Scientist: The target is a limonene-1,2-epoxide hydrolase domain-containing protein from Nocardiaceae.

Target sequence: MVSPSNDKEQFVLDFFKGMGPDLESFKKTYRESLAEDVEWESVGFDHHPNLEDSLKYLDTLAEQTGMAYCDINVINIGSAGDLVFTERVDTMYRSDGSKIMDFRVAGVLEVRDGKIHRYTDYLDSLGTATQLQSLAQEMGHGAVGA

Starting minibinder: SEEIREEAKELLRDLLDLASVKYQHAVEQGNEESVERLREQLEAYREIAKEIGYEFTEKQREVFREMARLAAEAARRR

Co-folded model of the target and the binder:
């Protein structure tokens, strides 16, 4: 269990604990913790320039993937000024508790004025694609790259 | 093995669904860099789907049709 060194680190840990246990609670945590003009981003994939768009995206994600909540496993946390840095494994779950997938993530959150103003994730999408490619190659033995 | 095939299909389904959400979002937001990146990712997943015999869901097929439609529109504007 990682221990926060200050109030901003604790705020981020509490935010991550609030990504469930259902979608409405997840959205409530976003409403309470994110600034109205937050920049929420998964670098290279999606960008949500305010709270309203962020909440809409949670609805879309739930509808299209079945996601109901996330379990955010914080491996390491640190901070410098208003910036909180995290190393995490984030897991998406359906309402019945089945796992959709997990992601190894490095994230930066800007915490000031009692709100999160920037929430930026760097995740390893190549690693999951590589895992899938390896499984496909094993099934198709000798076909790939020849 | 059949167990490995089923594992690959389950992972592919979830990867396709997530990439599809992000693709449609990028299109709606006019984020051309993300659209291009996600299109390439979805195309790579489609090739793997052929290799393992994965059958797309209707939602997934709709995304691929949208990709083709947008590509055709871009070509016509040129």
């Amino acid at each position: 269990m990682v221990s926060p060194s200050n109030d901003k680190e604790q705020f981020v840990l509490d935010f991550f604990k609030g990504m469930g246990p259902d979608l409405e609670s997840f959205k409530k945590t976003y409403r309470e913790s994110l600034a109205e003009d937050v920049e929420w981003e998964s670098v290279g994939f999606d960008h949500h320039p305010n709270l309203e768009d962020s909440l809409k995206y949670l609805d879309t994600l739930a509808e299209q993937t079945g996601m109901a909540y996330c379990d955010i496993n914080v491996i390491n946390i640190g901070s410098a000024g208003d910036l909180v840095f995290t190393e995490r494994v984030d897991t998406m779950y359906r309402s019945d508790g089945s796992k959709i997938m997990d992601f190894r993530v490095a994230g930066v959150l800007e915490v000031r004025d009692g709100k999160i103003h920037r929430y930026t994730d760097y995740l390893d999408s190549l690693g999951t694609a590589t895992q899938l490619q390896s499984l496909a190659q094993e099934m198709g033995h000798g076909a790939v790259g020849a | 093995s059949e167990e490995i095939r089923e594992e690959a299909k389950e992972l592919l389904r979830d990867l396709l669904d997530l990439a599809s959400v992000k693709y449609q979002h990028a299109v709606e937001q006019g984020n051309e860099e993300s659209v291009e990146r996600l299109r390439e990712q979805l195309e790579a997943y489609r090739e793997i789907a052929k290799e393992i015999g994965y059958e797309f869901t209707e939602k997934q097929r709709e995304v691929f049709r949208e990709m083709a439609r947008l590509a055709a529109e871009a070509a016509r504007r040129r």

Every structure and binding outcome here is predicted rather than measured.

What does the binder mutation p.Leu12Phe do in the first round?

Colleague: Leu12, in binder helix 1, rests against the target's Leu132. Phenylalanine is predicted to weaken binding. No reliable pose emerges, but the ring may be too bulky here.

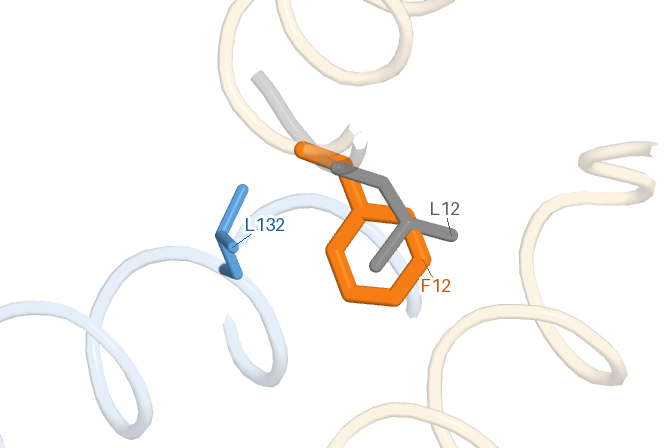
Position 12 with p.Leu12Phe near Leu132, showing the old side chain in gray, the new in orange and target residues in blue. Throughout, dashed lines are the polar contacts of just the one model drawn; a bond that most other predictions lack is treated as absent in the text.

Scientist: What about p.Lys22Glu?

Colleague: Lys22, also in helix 1, forms a salt bridge with the target's Asp46. The mutation underperforms in silico. Its placement is uncertain, though neighboring carboxylates would probably repel.

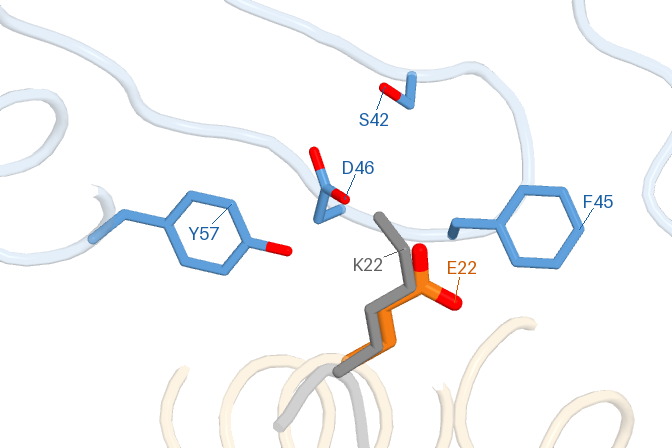
The p.Lys22Glu site with target Phe45, Asp46 and Tyr57.

Scientist: And p.Lys22Val?

Colleague: This replaces the same bridging lysine, and the calculation disfavors it, again without a dependable pose. Valine may leave the target's Asp46 wanting a polar partner.

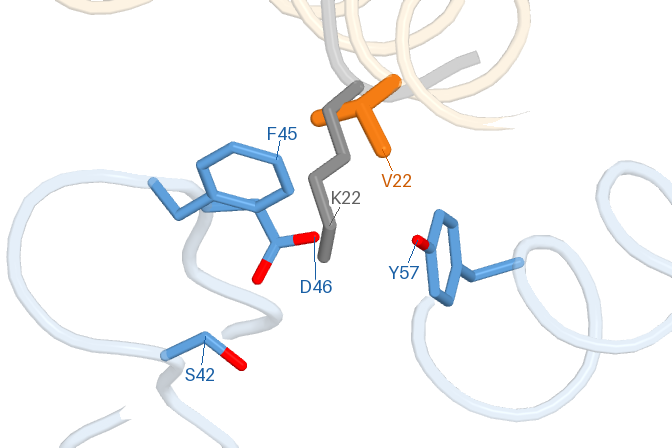
The p.Lys22Val site with target Phe45, Asp46 and Tyr57.

Scientist: How do p.Arg5Leu, p.Leu38Ile, p.Ile48Val and p.Glu51Leu fare together?

Colleague: Arg5 lies against target Met139. In helix 2, Leu38 meets target Phe45, Ile48 meets target Leu132 and Gln133, and Glu51 grazes target Ala136. The set is predicted to diminish binding. With the pose unresolved, no single mutation can be blamed.

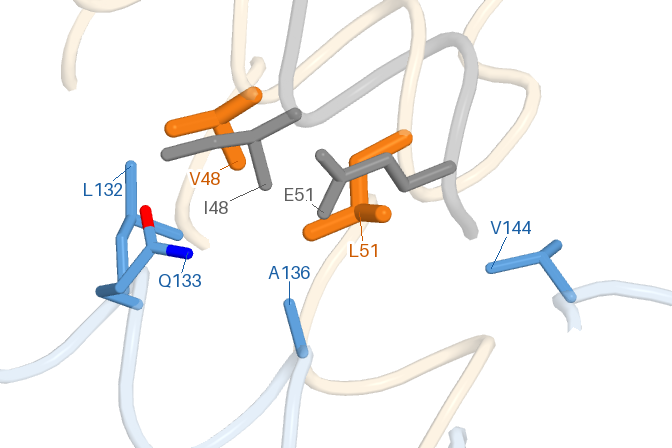
Mutations p.Ile48Val and p.Glu51Leu with target Leu132, Gln133 and Ala136.

Scientist: What happens with p.Arg37Ile?

Colleague: Arg37, in helix 2, leans on Gly44 in a target loop. Predicted binding is about unchanged, so the starting design remains the reference. The pose is doubtful, but arginine seems dispensable here.

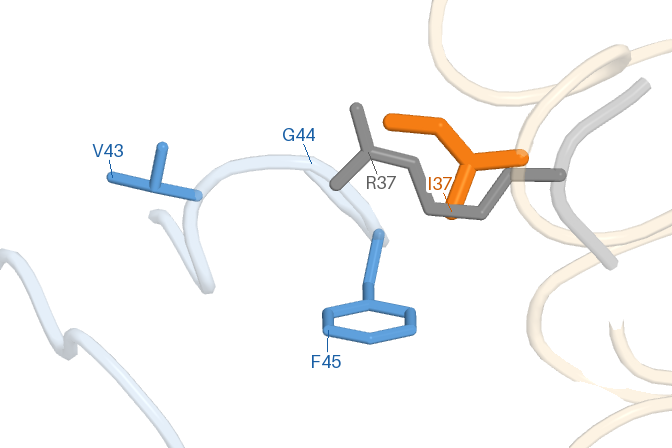
The p.Arg37Ile site with target Val43, Gly44 and Phe45.

Scientist: And p.Leu18Gln?

Colleague: Leu18, midway along helix 1, sits on the target's strand residues Met101 and Phe103. Glutamine is disfavored by the calculation. There is no trustworthy pose, but a polar amide probably suits that greasy patch poorly.

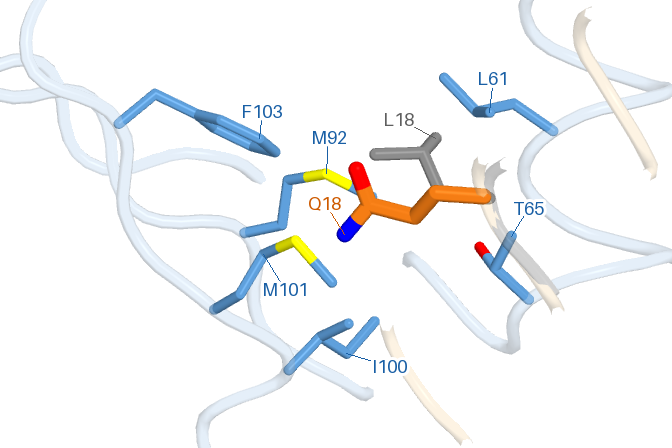
Variant p.Leu18Gln laid onto the earlier design's pose, with target Met92, Met101 and Phe103.

Scientist: What does p.Asp14Asn do?

Colleague: Asp14, in helix 1, forms a salt bridge with target Arg94 and touches target Ile100. Asparagine is predicted to strengthen binding and becomes the reference. It hydrogen-bonds to Arg94 and the Ile100 backbone while still touching Ile100, although binder Leu18 loses target Met101. Unlike a carboxylate, an amide can donate as well as accept hydrogen bonds, which may suit this strand.

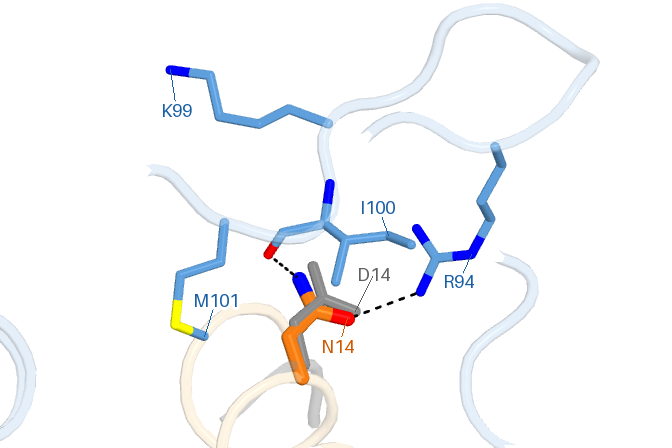
The p.Asp14Asn site with target Arg94, Ile100 and Met101.

Scientist: How about p.Leu18Lys, p.Gln29Asn, p.Leu38Phe and p.Ile52Phe?

Colleague: Leu18, Leu38 and Ile52 contact the target's Phe103, Phe45 and Met139 respectively, while Gln29 brushes its His47. This combination underperforms badly in silico and has no settled pose. Burying a charge at 18 is a plausible cost, but the other mutations may contribute.

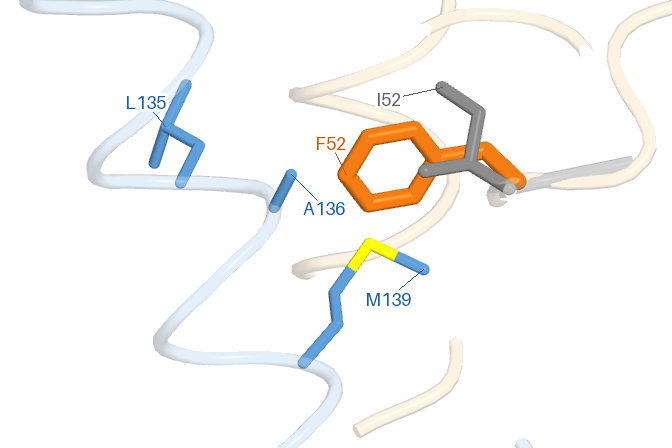
The variant's p.Ile52Phe site laid onto the earlier design's pose, with target Leu135, Ala136 and Met139.

Scientist: And p.Arg5Tyr, p.Ala8Met, p.Arg13Tyr and p.Leu18Ser?

Colleague: Along helix 1, Arg5 touches target Met139, Ala8 target Leu135 and Leu18 target Phe103, while Arg13 has no lasting partner. Predicted binding weakens sharply, and the binder cannot be placed reliably. Losing Leu18 or crowding position 8 could be responsible; this round cannot separate the causes.

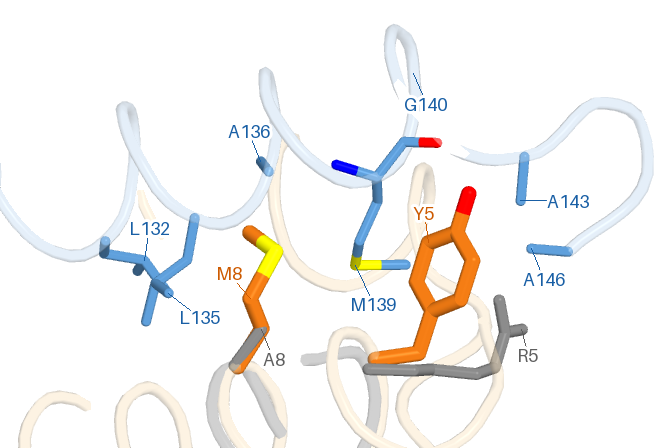
Mutations p.Ala8Met and p.Arg5Tyr laid onto the earlier design's pose, with target Leu132, Leu135 and Met139.

Scientist: What about p.Asp17His?

Colleague: Asp17, in helix 1, only skims the target's Gln64 and Thr65. The calculation strongly disfavors histidine and offers no firm pose. Such light contacts don't explain so large a drop.

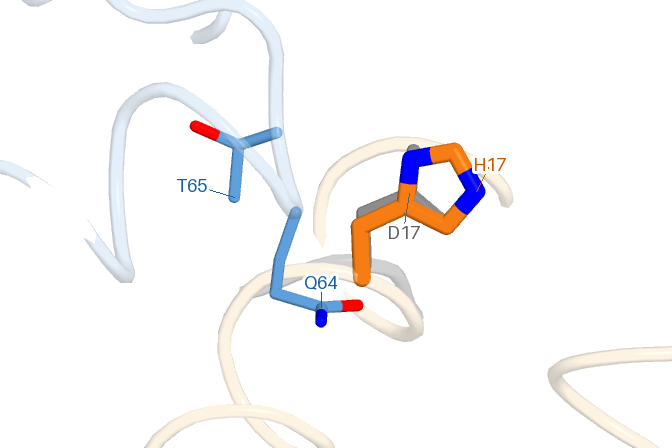
The p.Asp17His site with target Gln64 and Thr65.

Scientist: How does p.His25Phe fare?

Colleague: His25, late in helix 1, lies against target Asp46, His48 and Tyr57. It is a draw in silico, so the reference stays. Phenylalanine keeps His48 and Tyr57 and trades Asp46 for target Thr60, while binder Gln24 gains a hydrogen bond to target Gln64. Either ring seems to fit.

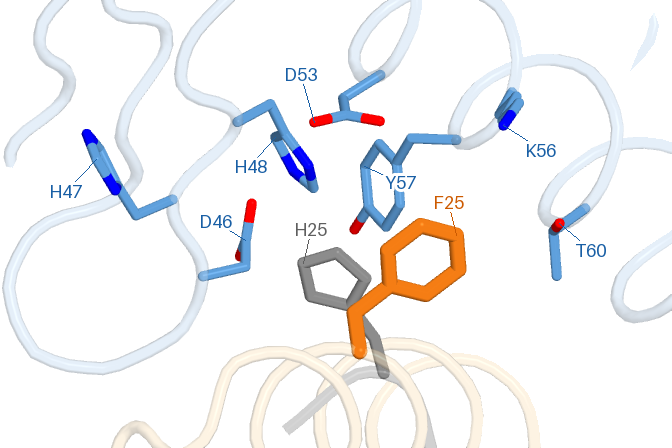
The p.His25Phe site with target Asp46, His48, Tyr57 and Thr60.

Scientist: And p.His25Phe combined with p.Gln29Tyr, p.Ser34Arg and p.Leu70Val?

Colleague: His25 has those same starting contacts, Gln29 grazes target His47, Ser34 hydrogen-bonds to the backbone of target Phe45, and Leu70, in helix 3, has no stable target contact. Together they are predicted to boost binding, and all carry forward.

Phe25 now meets target Lys56, Tyr57 and Thr60. Tyr29 rests on target His48 and hydrogen-bonds to it. Arg34 keeps the backbone bond and also lies against Phe45, while Val70 stays uninvolved. Binder Glu10 gains a salt bridge to target Arg94, though binder Arg37 and Leu38 lose Phe45. Longer side chains at 29 and 34 may cover more surface, but no mutation earns the credit alone.

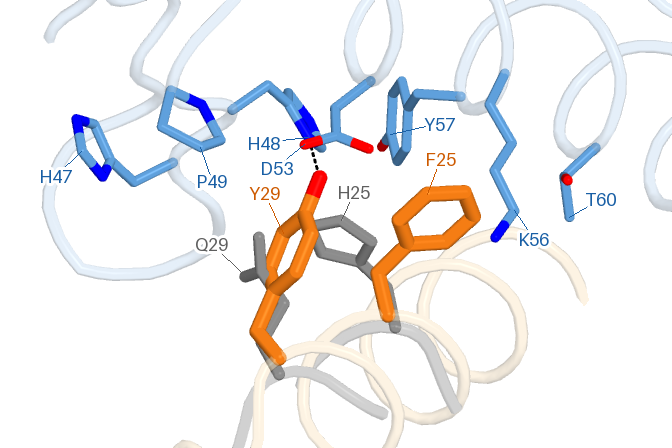
Mutations p.His25Phe and p.Gln29Tyr with target His48, Lys56, Tyr57 and Thr60.

Scientist: What does p.Gln24Arg do?

Colleague: Gln24, in helix 1, lightly touches target Gln64. Predicted binding holds about level, and the mutation is not kept. Arginine forms a salt bridge with target Glu63 and a hydrogen bond to Gln64, but competition with water may cancel the benefit.

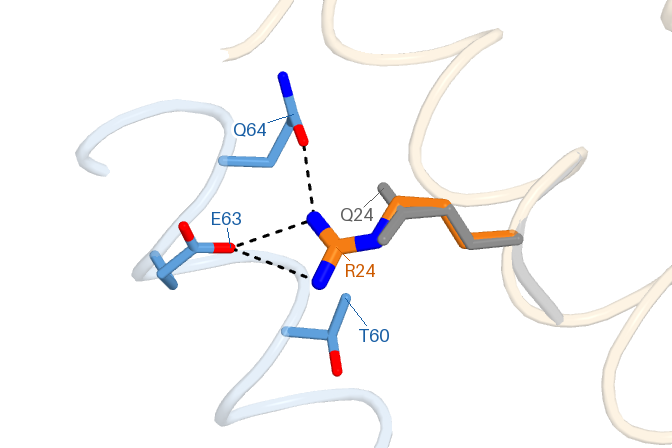
The p.Gln24Arg site with target Thr60, Glu63 and Gln64.

Scientist: And p.Gln41Glu?

Colleague: Gln41, in helix 2, has no persistent target contact. Glutamate outperforms it in silico and joins the reference. It finds no target partner either, and binder Ile4 loses target Glu138, so the contacts leave this gain unexplained.

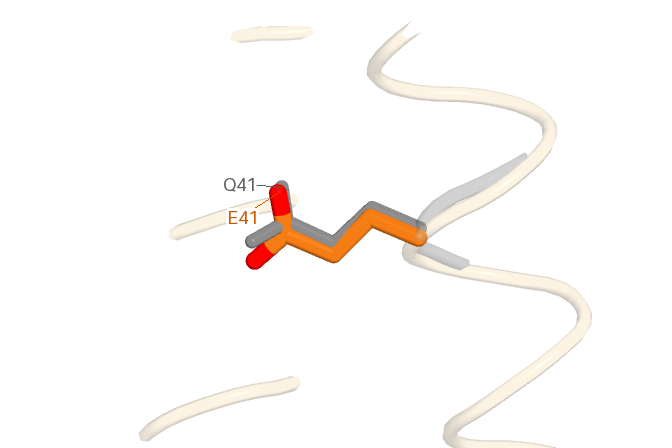
The p.Gln41Glu site, with no target residue close enough to draw.

Scientist: What about p.Asn14Tyr?

Colleague: Asn14 hydrogen-bonds to target Arg94 and the backbone of target Ile100. Tyrosine is predicted to diminish binding greatly. It presses against target Thr65, Met92, Ile100 and Met101, but both hydrogen bonds vanish. Binder Leu18 loses both methionines, and binder Asp17 its bond to target Gln64. The ring probably disturbs its neighbors while sacrificing the amide's polar fit.

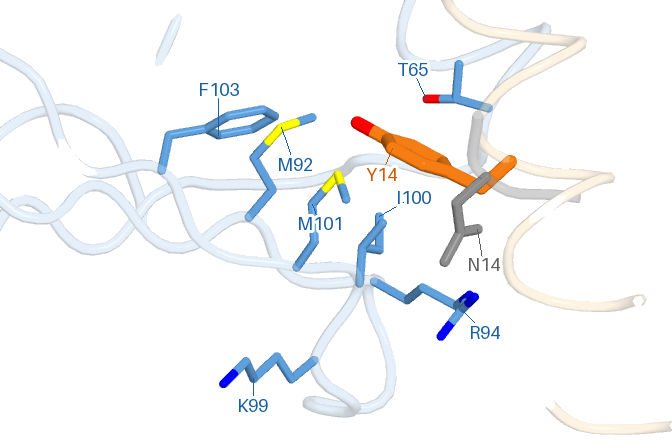
The p.Asn14Tyr site with target Met92, Arg94, Ile100 and Met101.

Scientist: And p.Val63Phe?

Colleague: Val63, in helix 3, just reaches target Gln64. The calculation has no real preference, so valine stays. Phenylalanine makes no consistent target contact, and binder Asp17, Leu18 and Ser20 lose some of theirs. Position 63 appears peripheral.

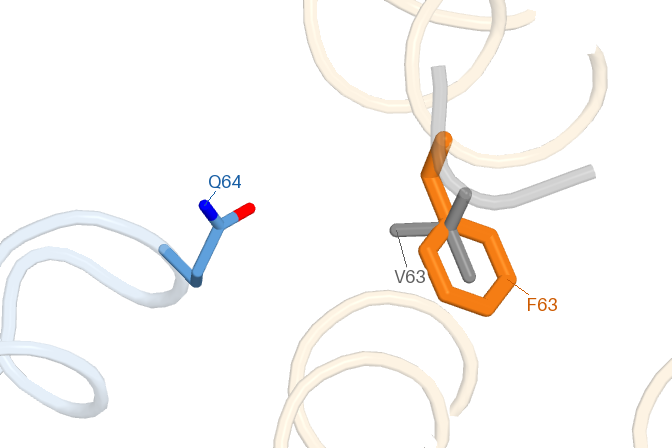
The p.Val63Phe site with target Gln64.

Scientist: How does p.Lys22Ser fare?

Colleague: In the current reference, Lys22 lies against target Phe45 instead of bridging to target Asp46. Serine is favored by the calculation and is kept. It hydrogen-bonds to Asp46. Alongside the glutamate and valine results, this suggests the position needs a hydrogen-bond donor, which need not be charged.

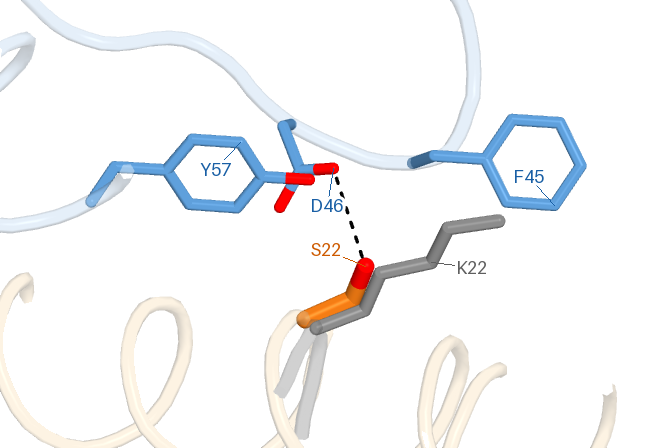
The p.Lys22Ser site with target Phe45, Asp46 and Tyr57.

Scientist: What about p.Leu12Ala?

Colleague: Leu12 still rests on target Leu132. Alanine is predicted to weaken binding severely. It scarcely reaches Leu132, and binder Tyr45 shifts from that residue to target Ala129. Since phenylalanine also underperformed, leucine's size and shape probably fit this hydrophobic cluster closely.

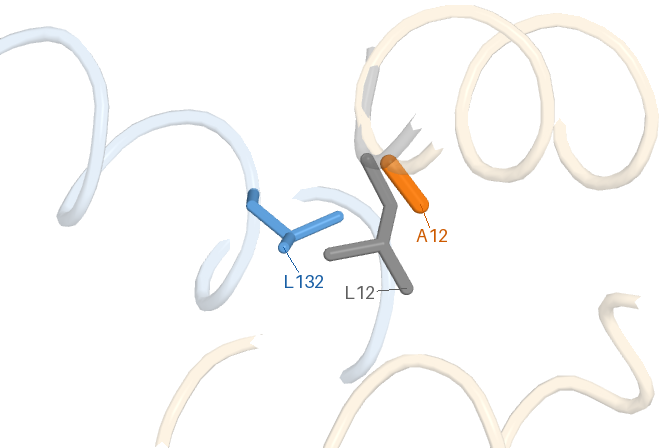
The p.Leu12Ala site with target Leu132.

Scientist: And p.Lys9Tyr?

Colleague: Lys9, in helix 1, has no regular partner on the target. Tyrosine is predicted to strengthen binding and becomes the reference. It only brushes target Met139, too little to explain the gain convincingly.

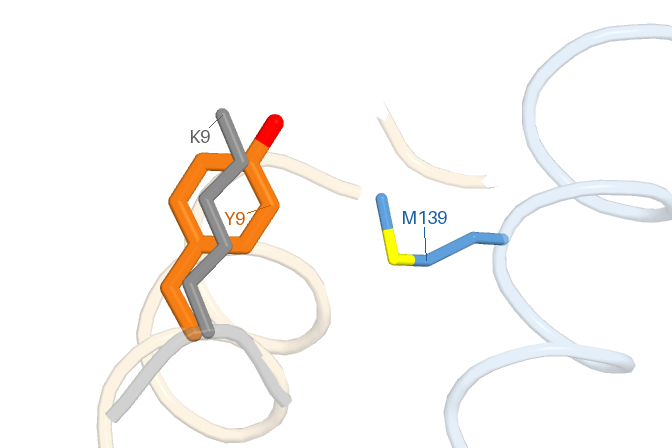
The p.Lys9Tyr site with target Met139.

Scientist: Which design comes out best overall?

Colleague: That one, which far outperforms the start in silico and has a confidently predicted interface. It carries p.Lys9Tyr, p.Asp14Asn, p.Lys22Ser, p.His25Phe, p.Gln29Tyr, p.Ser34Arg, p.Gln41Glu and p.Leu70Val.

Final sequence: SEEIREEAYELLRNLLDLASVSYQFAVEYGNEERVERLREELEAYREIAKEIGYEFTEKQREVFREMARVAAEAARRR

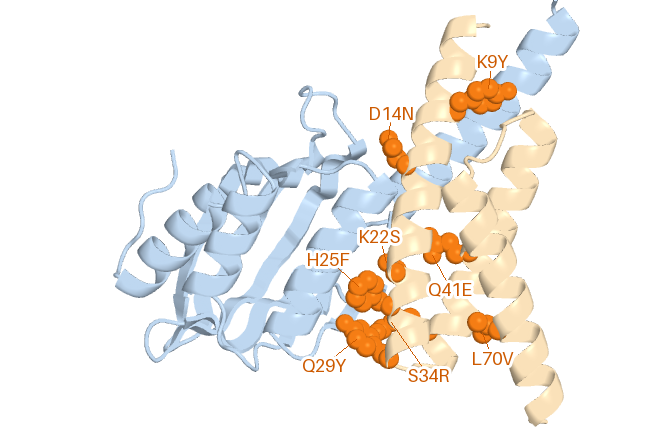
The whole final complex, with the target pale blue, the binder pale orange and side chains that differ from the start as orange spheres.

Scientist: So what does this target want from a binder?

Colleague: The predictions favor a long helix with well-fitted hydrophobic side chains: Leu12 against target Leu132, and Leu18 against target Met92, Met101 and Phe103. Binder Leu11, Leu15, Tyr45, Ile48 and Ile52 extend that surface in the model, though none was changed alone.

Beside it, they favor compact polar residues: Asn14 for target Arg94 and the Ile100 backbone, Asp17 for target Gln64, and a donor such as Ser22 for target Asp46. Phe25 and Tyr29 cover the area around target His48 and Tyr57, and Arg34 meets target Phe45, but their predicted benefit appears only within a group. Tyr9 and Glu41 are favored for unclear reasons.

The calculations argue against resizing Leu12, making position 18 polar, placing rings at 14 or 17, or facing target Asp46 with an acidic or nonpolar residue at 22.